# Substitutions in a minibinder against a universal stress protein

Our target is a universal stress protein from Thermodesulfobacteriota.

Target sequence: MRRVVMNYKKILFPIDFSECSPRLAPYAIDLARRFDAKLYLLYVVNTMTRFAFMWVGFPRSLTKIDEDIAETARKNMKAFCRDHLEGFTNYETGVIIGDPAGDILKFAENEGIDLIVMGTHGRKGLEHTVFGSVAEGVVRGASCPVLTINPHKIPKR

Starting binder sequence: MRFIIEIGDKQAIIDIEPDENDPDKYKIKIILRKGDEEPIELILVVRKENAPRVAYDVVLVLLQ

Backbone model:
Amino acid sequence: MRRVVMNYKKILFPIDFSECSPRLAPYAIDLARRFDAKLYLLYVVNTMTRFAFMWVGFPRSLTKIDEDIAETARKNMKAFCRDHLEGFTNYETGVIIGDPAGDILKFAENEGIDLIVMGTHGRKGLEHTVFGSVAEGVVRGASCPVLTINPHKIPKR
Amino acid sequence: MRFIIEIGDKQAIIDIEPDENDPDKYKIKIILRKGDEEPIELILVVRKENAPRVAYDVVLVLLQ
């Protein structure tokens, strides 16, 4: 056998619940369906979000802060999957509090992700596709293919 | 290096360049156009030995 088959059986779709995430979902789902892959939806809550919660609420326990952040993220993820996965069921979700680029990369290695599909954050350069800091970090560090999509160039339906 | 794939009213323009930050990877810019819709811009970063296969697989899926 001399054909090295690229098996796209595990696709990672990092999301941030911005307005752009629903625009990307159809592409991640289409790839997952066509490749017969499991879709991993991952939200990495930036550590600075934890800092903001500590500042506003002055809580005494990081465990309590993390629990509140995780609960909110899980609710948002549940709503996202209900509203935007178009009936696709072969998926798994995850929430991590940490460093977005670093934790996306760590997740991809630990789970054996075959393809990462994410947005570019082309917000400021409307004329050009420009990597945002998270996308740049993922692209530079990933050992699997990374597909980035400019959400501002996706036709509105 | 540039490739153009056309299927009916659908078009993919594919520009393959070495990745500036990793000599073992290509940065593949893909512009997809379906009829009169605005083009979709994608960048696929992938190891050189896998690049033709992954680009073909991704483009085929997304042009359908």

Every structure and every effect on binding you will meet here is computed, and none has been tested by experiment.

## D57E

We begin with D57E, which is predicted to impair binding severely. In the starting design, Asp57 of the binder's helix hydrogen-bonds to the target's Tyr8 and rests against both that ring and Phe35. Glutamate keeps the charge but reaches one carbon farther, and with it the binder can no longer be placed reliably on the target. We can infer that the fit here depends on length. We keep the starting design.

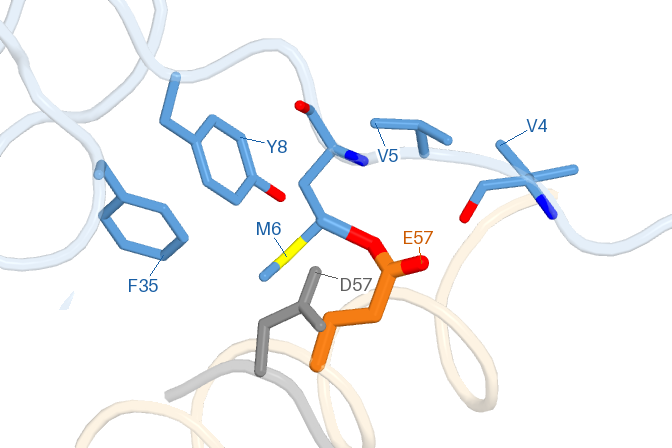
The D57E substitution near the target's Met6, Tyr8 and Phe35, with the old side chain in gray, the new one in orange and target residues in blue. Only one of the repeated predictions is pictured each time, with dashes for its possible hydrogen bonds; some don't hold up in repeat predictions, and the text doesn't count them.

## V61I

For V61I, the predicted outcome against the starting design is a heavy loss. The binder's Val61 sits one helical turn beyond Asp57, nestled among the target's Asp30, Leu31, Arg34 and Phe35. Isoleucine is just as branched and hydrophobic, with one extra carbon, yet it yields no dependable model of the complex. Perhaps valine already fills the available space, so we leave it there.

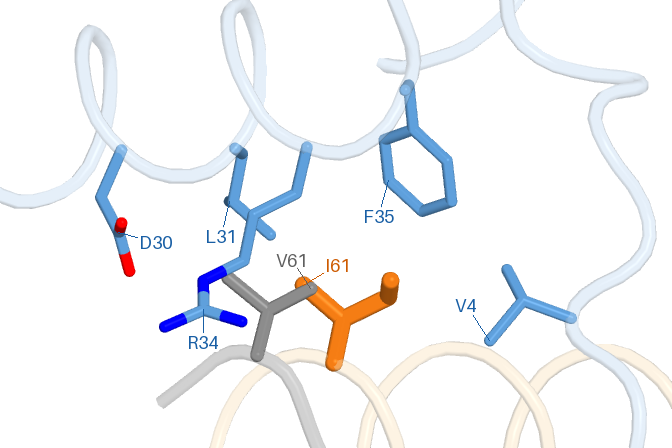
V61I beside the target's Asp30, Leu31, Arg34 and Phe35.

## I43V

After I43V, modeled binding is far worse than that of the starting design. Ile43 lies on the binder's fourth strand, where its backbone hydrogen-bonds to the target's Thr148 and its side chain meets Phe131. Valine could in principle make the same backbone bonds, but the binder's position becomes uncertain. A shorter side chain may simply cover too little of Phe131. Isoleucine stays.

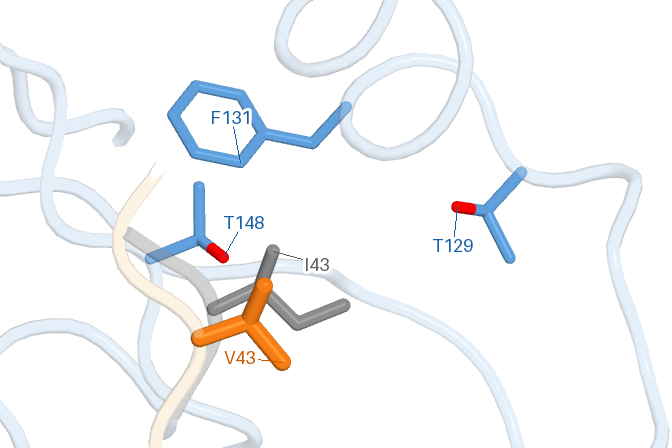
I43V with the target's Thr129, Phe131 and Thr148.

## V54M

Where V54M is made, the binder's predicted affinity slips. Val54, in the binder's helix, lies against the target's Met6, Tyr8 and Pro145. Methionine holds on to Tyr8 and Pro145 and reaches Leu115, but it gives up Met6. Reaching a new neighbor is evidently not enough, and the long, flexible chain probably fits less snugly than compact valine. We set this design aside.

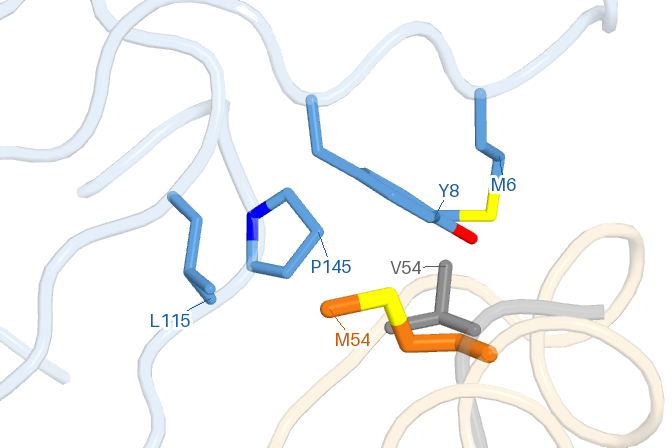
V54M among the target's Met6, Tyr8, Leu115 and Pro145.

## P39I

The P39I substitution seems to hurt predicted binding a great deal. Pro39 is in the binder loop leading into the fourth strand, and it only grazes the target's Lys153. With isoleucine, no trustworthy arrangement of the two proteins emerges. So faint a contact cannot explain that, although proline does restrict the backbone and may help line up the strand that follows. We retain it.

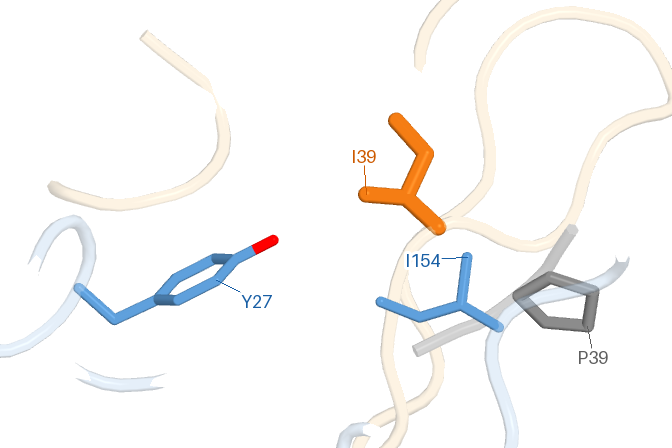
P39I near the target's Tyr27 and Ile154.

## I43N

Introduced into the starting design, I43N is expected to weaken binding sharply. Asparagine puts a small polar amide where the binder's isoleucine offered a hydrocarbon surface to the target's Phe131, and again we get no convincing complex. Taken with the valine result, this suggests that the backbone bonds to Thr148 need support from a sizable nonpolar side chain. The starting design still leads.

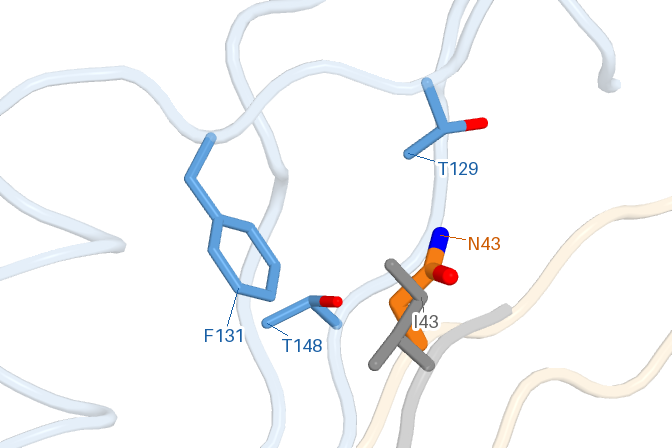
I43N laid onto the pose of the earlier design, with the target's Thr129, Phe131 and Thr148.

## N21Y

The computed outcome for N21Y, compared with the starting design, is a gain. Asn21, in a binder loop, touches the target's Arg140 and hydrogen-bonds to it. Tyrosine does both as well, and elsewhere the binder's Lys27 comes up against the target's Phe131. An aromatic ring offers a broad face to arginine's flat, charged end, which may be the advantage. We carry N21Y forward, and this becomes the best design so far.

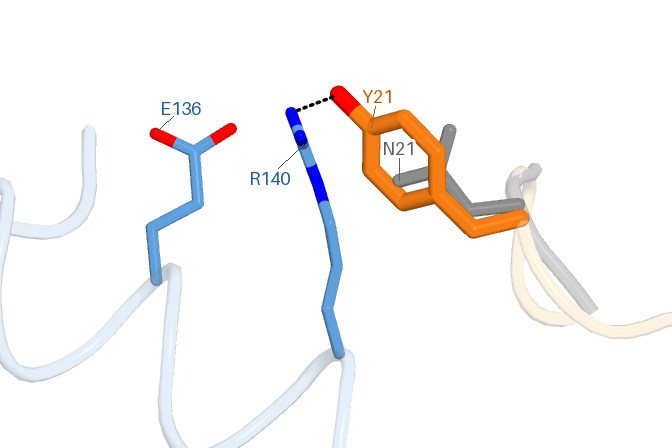
N21Y beside the target's Glu136 and Arg140.

## V45A

After V45A, predicted binding is much poorer than that of the best design so far. Val45, on the binder's fourth strand, contacts the target's Val139 and pairs its backbone with Val146. Alanine preserves both interactions, though the binder's Lys27 parts from the target's Phe131. The contacts alone hardly explain so large a drop. Alanine may fill the space less well, and it favors strands less than valine does. We keep Val45.

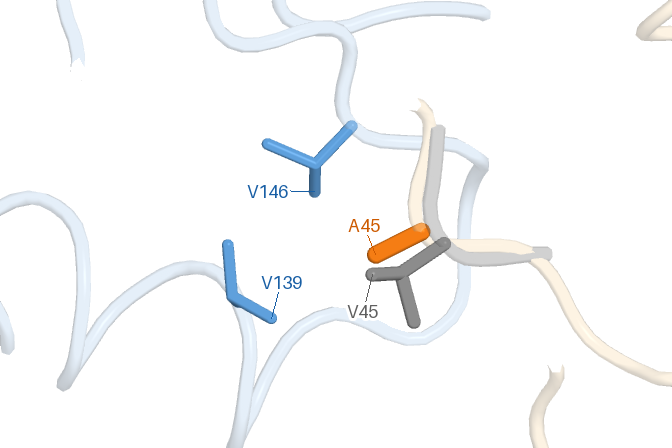
V45A with the target's Val139 and Val146.

## D57K

With D57K, the binder's modeled affinity falls steeply. Lysine reverses the charge and greatly lengthens the side chain that hydrogen-bonded to the target's Tyr8 beside Phe35, and the model cannot settle on a way to bind. Charge alone cannot be the whole story, because glutamate also fares badly. The likelier reading is that this spot suits a short hydrogen-bond acceptor, and Asp57 remains.

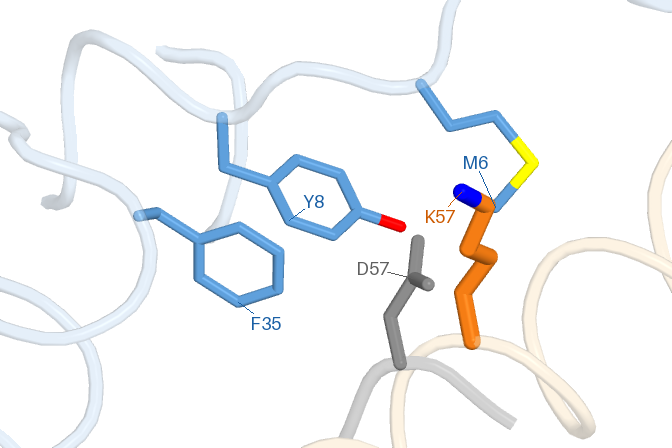
D57K near the target's Met6, Tyr8 and Phe35.

## L42M

The L42M substitution seems to help predicted binding. In the best design so far, Leu42 of the binder's fourth strand contacts the target's Ile149. Methionine keeps that partner and adds the target's Tyr27 and Leu147, plausibly because an unbranched chain can bend along this hydrophobic patch.

Nearby, the binder's Ile43 picks up the target's Thr129, while binder residues Lys27 and Leu62 lose touch with the target's Phe131 and Leu31, respectively. So the Lys27 contact appears dispensable. N21Y+L42M is now the best design so far.

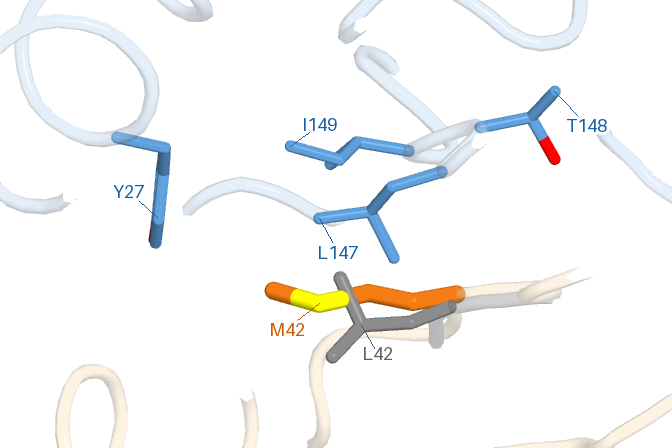
L42M with the target's Tyr27, Leu147, Thr148 and Ile149.

## E41F

Added to this binder, E41F has essentially no predicted effect on binding. Glu41, on the binder's fourth strand, makes a backbone hydrogen bond with the target's Asn150 and leans on Lys153. Phenylalanine keeps the backbone bond and drops the lysine contact. Meanwhile, the binder's Gln64 gains a hydrogen bond to the target's Arg34, and the binder's Ile40 leaves the target's Pro155. The backbone may matter more here than the side chain, and we stay with glutamate.

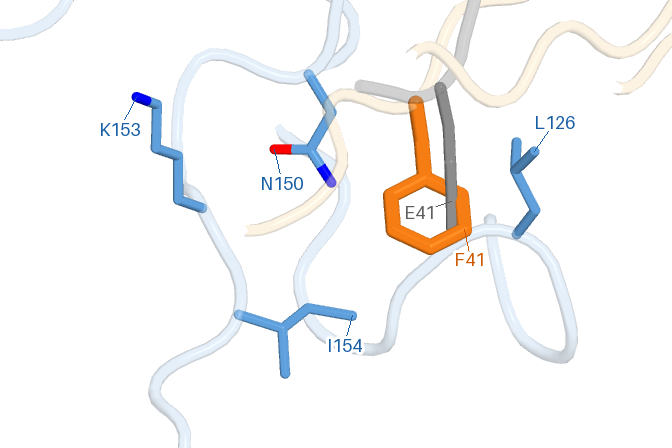
E41F among the target's Leu126, Asn150, Lys153 and Ile154.

## K27I

For K27I, the computed outcome against the best design so far is a wash. Lys27, on the binder's third strand, has no consistent target partner at this stage. Isoleucine just brushes the target's Arg140, and the binder's Asp19 forms a salt bridge with that arginine. Notice that a new salt bridge need not bring a predicted gain, perhaps because water competes for exposed charges. We do not adopt this substitution.

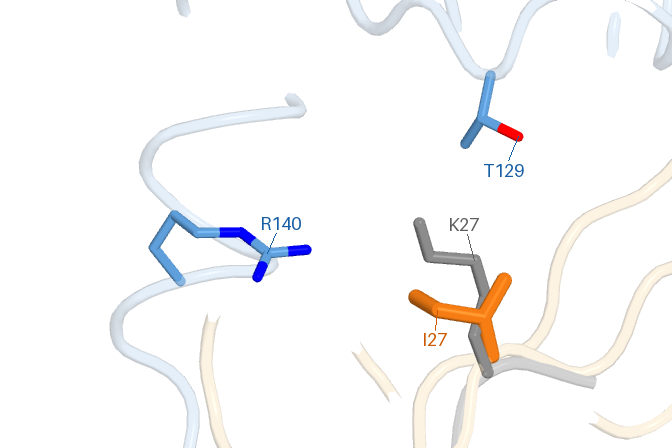
K27I near the target's Thr129 and Arg140.

## V46A

After V46A, modeled binding is better than that of the best design so far. Both valine and alanine at this position on the binder's fourth strand touch the target's Pro145, so the contact changes lie elsewhere. In the binder's helix, Val58 gains the target's Leu31, and Leu62 gains the target's Tyr27 and Leu31, while the binder's Ile43 lets go of the target's Thr129.

A smaller side chain may allow the helix to settle more favorably against the target. We carry N21Y+L42M+V46A forward.

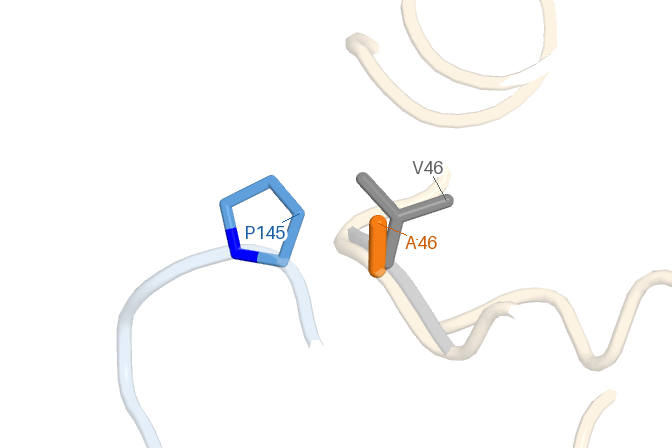
V46A beside the target's Pro145.

## E38D

Where E38D is made, predicted affinity is about preserved. Glu38, in the binder loop before the fourth strand, only skims the target's Lys153 and Pro155. The shorter aspartate keeps the charge but makes no lasting contact with the target. Those glancing touches apparently contribute little. With nothing gained, we keep glutamate.

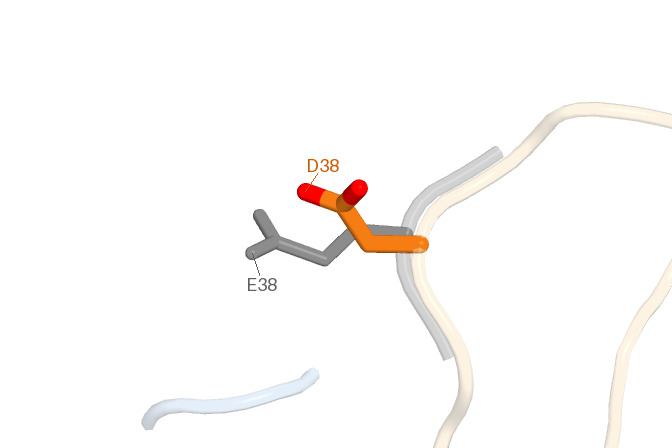
E38D, with no target residue close enough to be drawn.

## M42H

The M42H substitution appears to hurt badly in the predictions. Histidine still meets the target's Leu147 and Ile149, but it loses methionine's contact with the target's Tyr27. In the binder's helix, Val54 comes away from the target's Tyr8, and Val58 gains the target's Leu147. A rigid, polar ring is probably a poor match for a patch that accepts leucine and prefers methionine. Met42 stays.

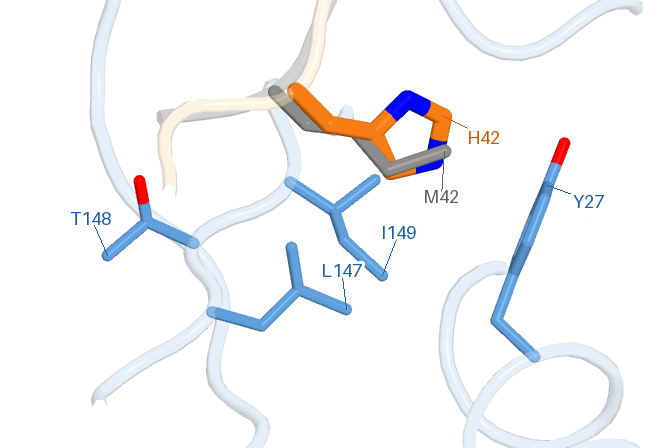
M42H with the target's Tyr27, Leu147, Thr148 and Ile149.

## I43Y

Introduced into the best design so far, I43Y leaves predicted binding about the same. Tyrosine keeps isoleucine's backbone bonds to the target's Thr148 and its contact with Phe131, and it extends to Val130. The binder's Lys27 and Val58 also gain the target's Phe131 and Leu147, respectively.

Valine and asparagine were tried in an earlier background, but together these designs suggest that the position needs enough nonpolar bulk, and that more brings no further benefit. We keep Ile43.

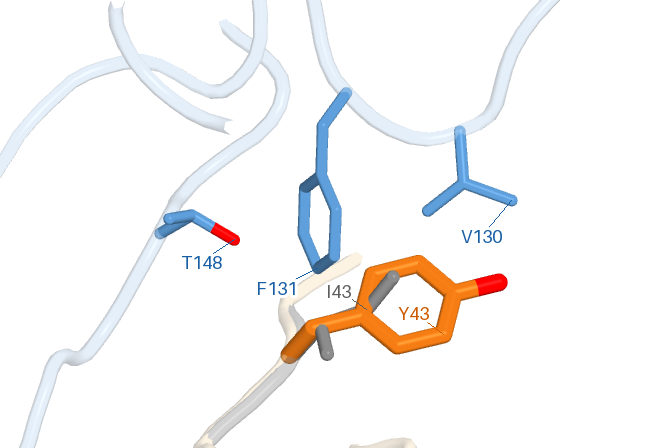
I43Y with the target's Val130, Phe131 and Thr148.

## The resulting binder

The best design overall is N21Y+L42M+V46A. It is predicted to bind far better than the starting design, and its interface is modeled with confidence.

Final binder sequence: MRFIIEIGDKQAIIDIEPDEYDPDKYKIKIILRKGDEEPIEMILVARKENAPRVAYDVVLVLLQ

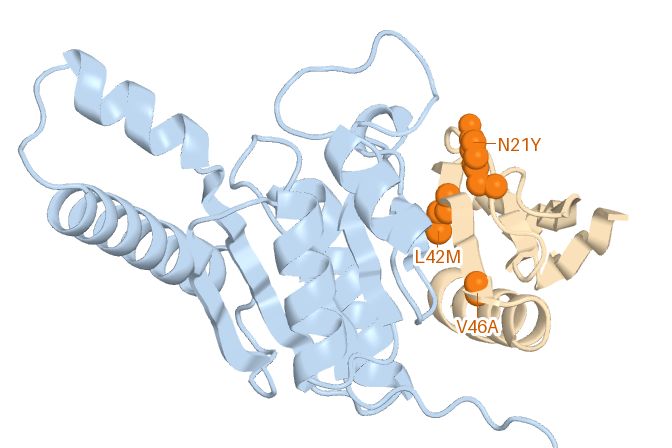
The whole final complex, with the target in pale blue, the binder in pale orange and the side chains that differ from the start as orange spheres.

## What this target wants from a binder

The predictions favor a strand that pairs with the target's backbone, using binder positions 41, 43 and 45 to meet Asn150, Thr148 and Val146. Along that strand, they favor flexible, hydrophobic methionine at 42, isoleucine or tyrosine at 43, valine at 45 and the smaller alanine at 46.

In the binder's helix, they favor compact side chains: Val54 against the target's Met6, Tyr8 and Pro145, Asp57 hydrogen-bonded to Tyr8, and Val61 beside Leu31 and Phe35. The binder's Val58 and Leu62 add hydrophobic cover over the target's Leu31.

At the target's Arg140, the predictions favor tyrosine at binder position 21. In the final model its ring rests against the arginine without the earlier hydrogen bond, while the binder's Asp19 supplies a salt bridge. Binder positions 27, 38 and 41 tolerate the substitutions tried.

The predictions argue against longer side chains at binder positions 54, 57 and 61, smaller ones at 43 and 45, histidine at 42, and isoleucine in place of Pro39. At several of these positions, a single carbon more or less is enough to upset the modeled complex.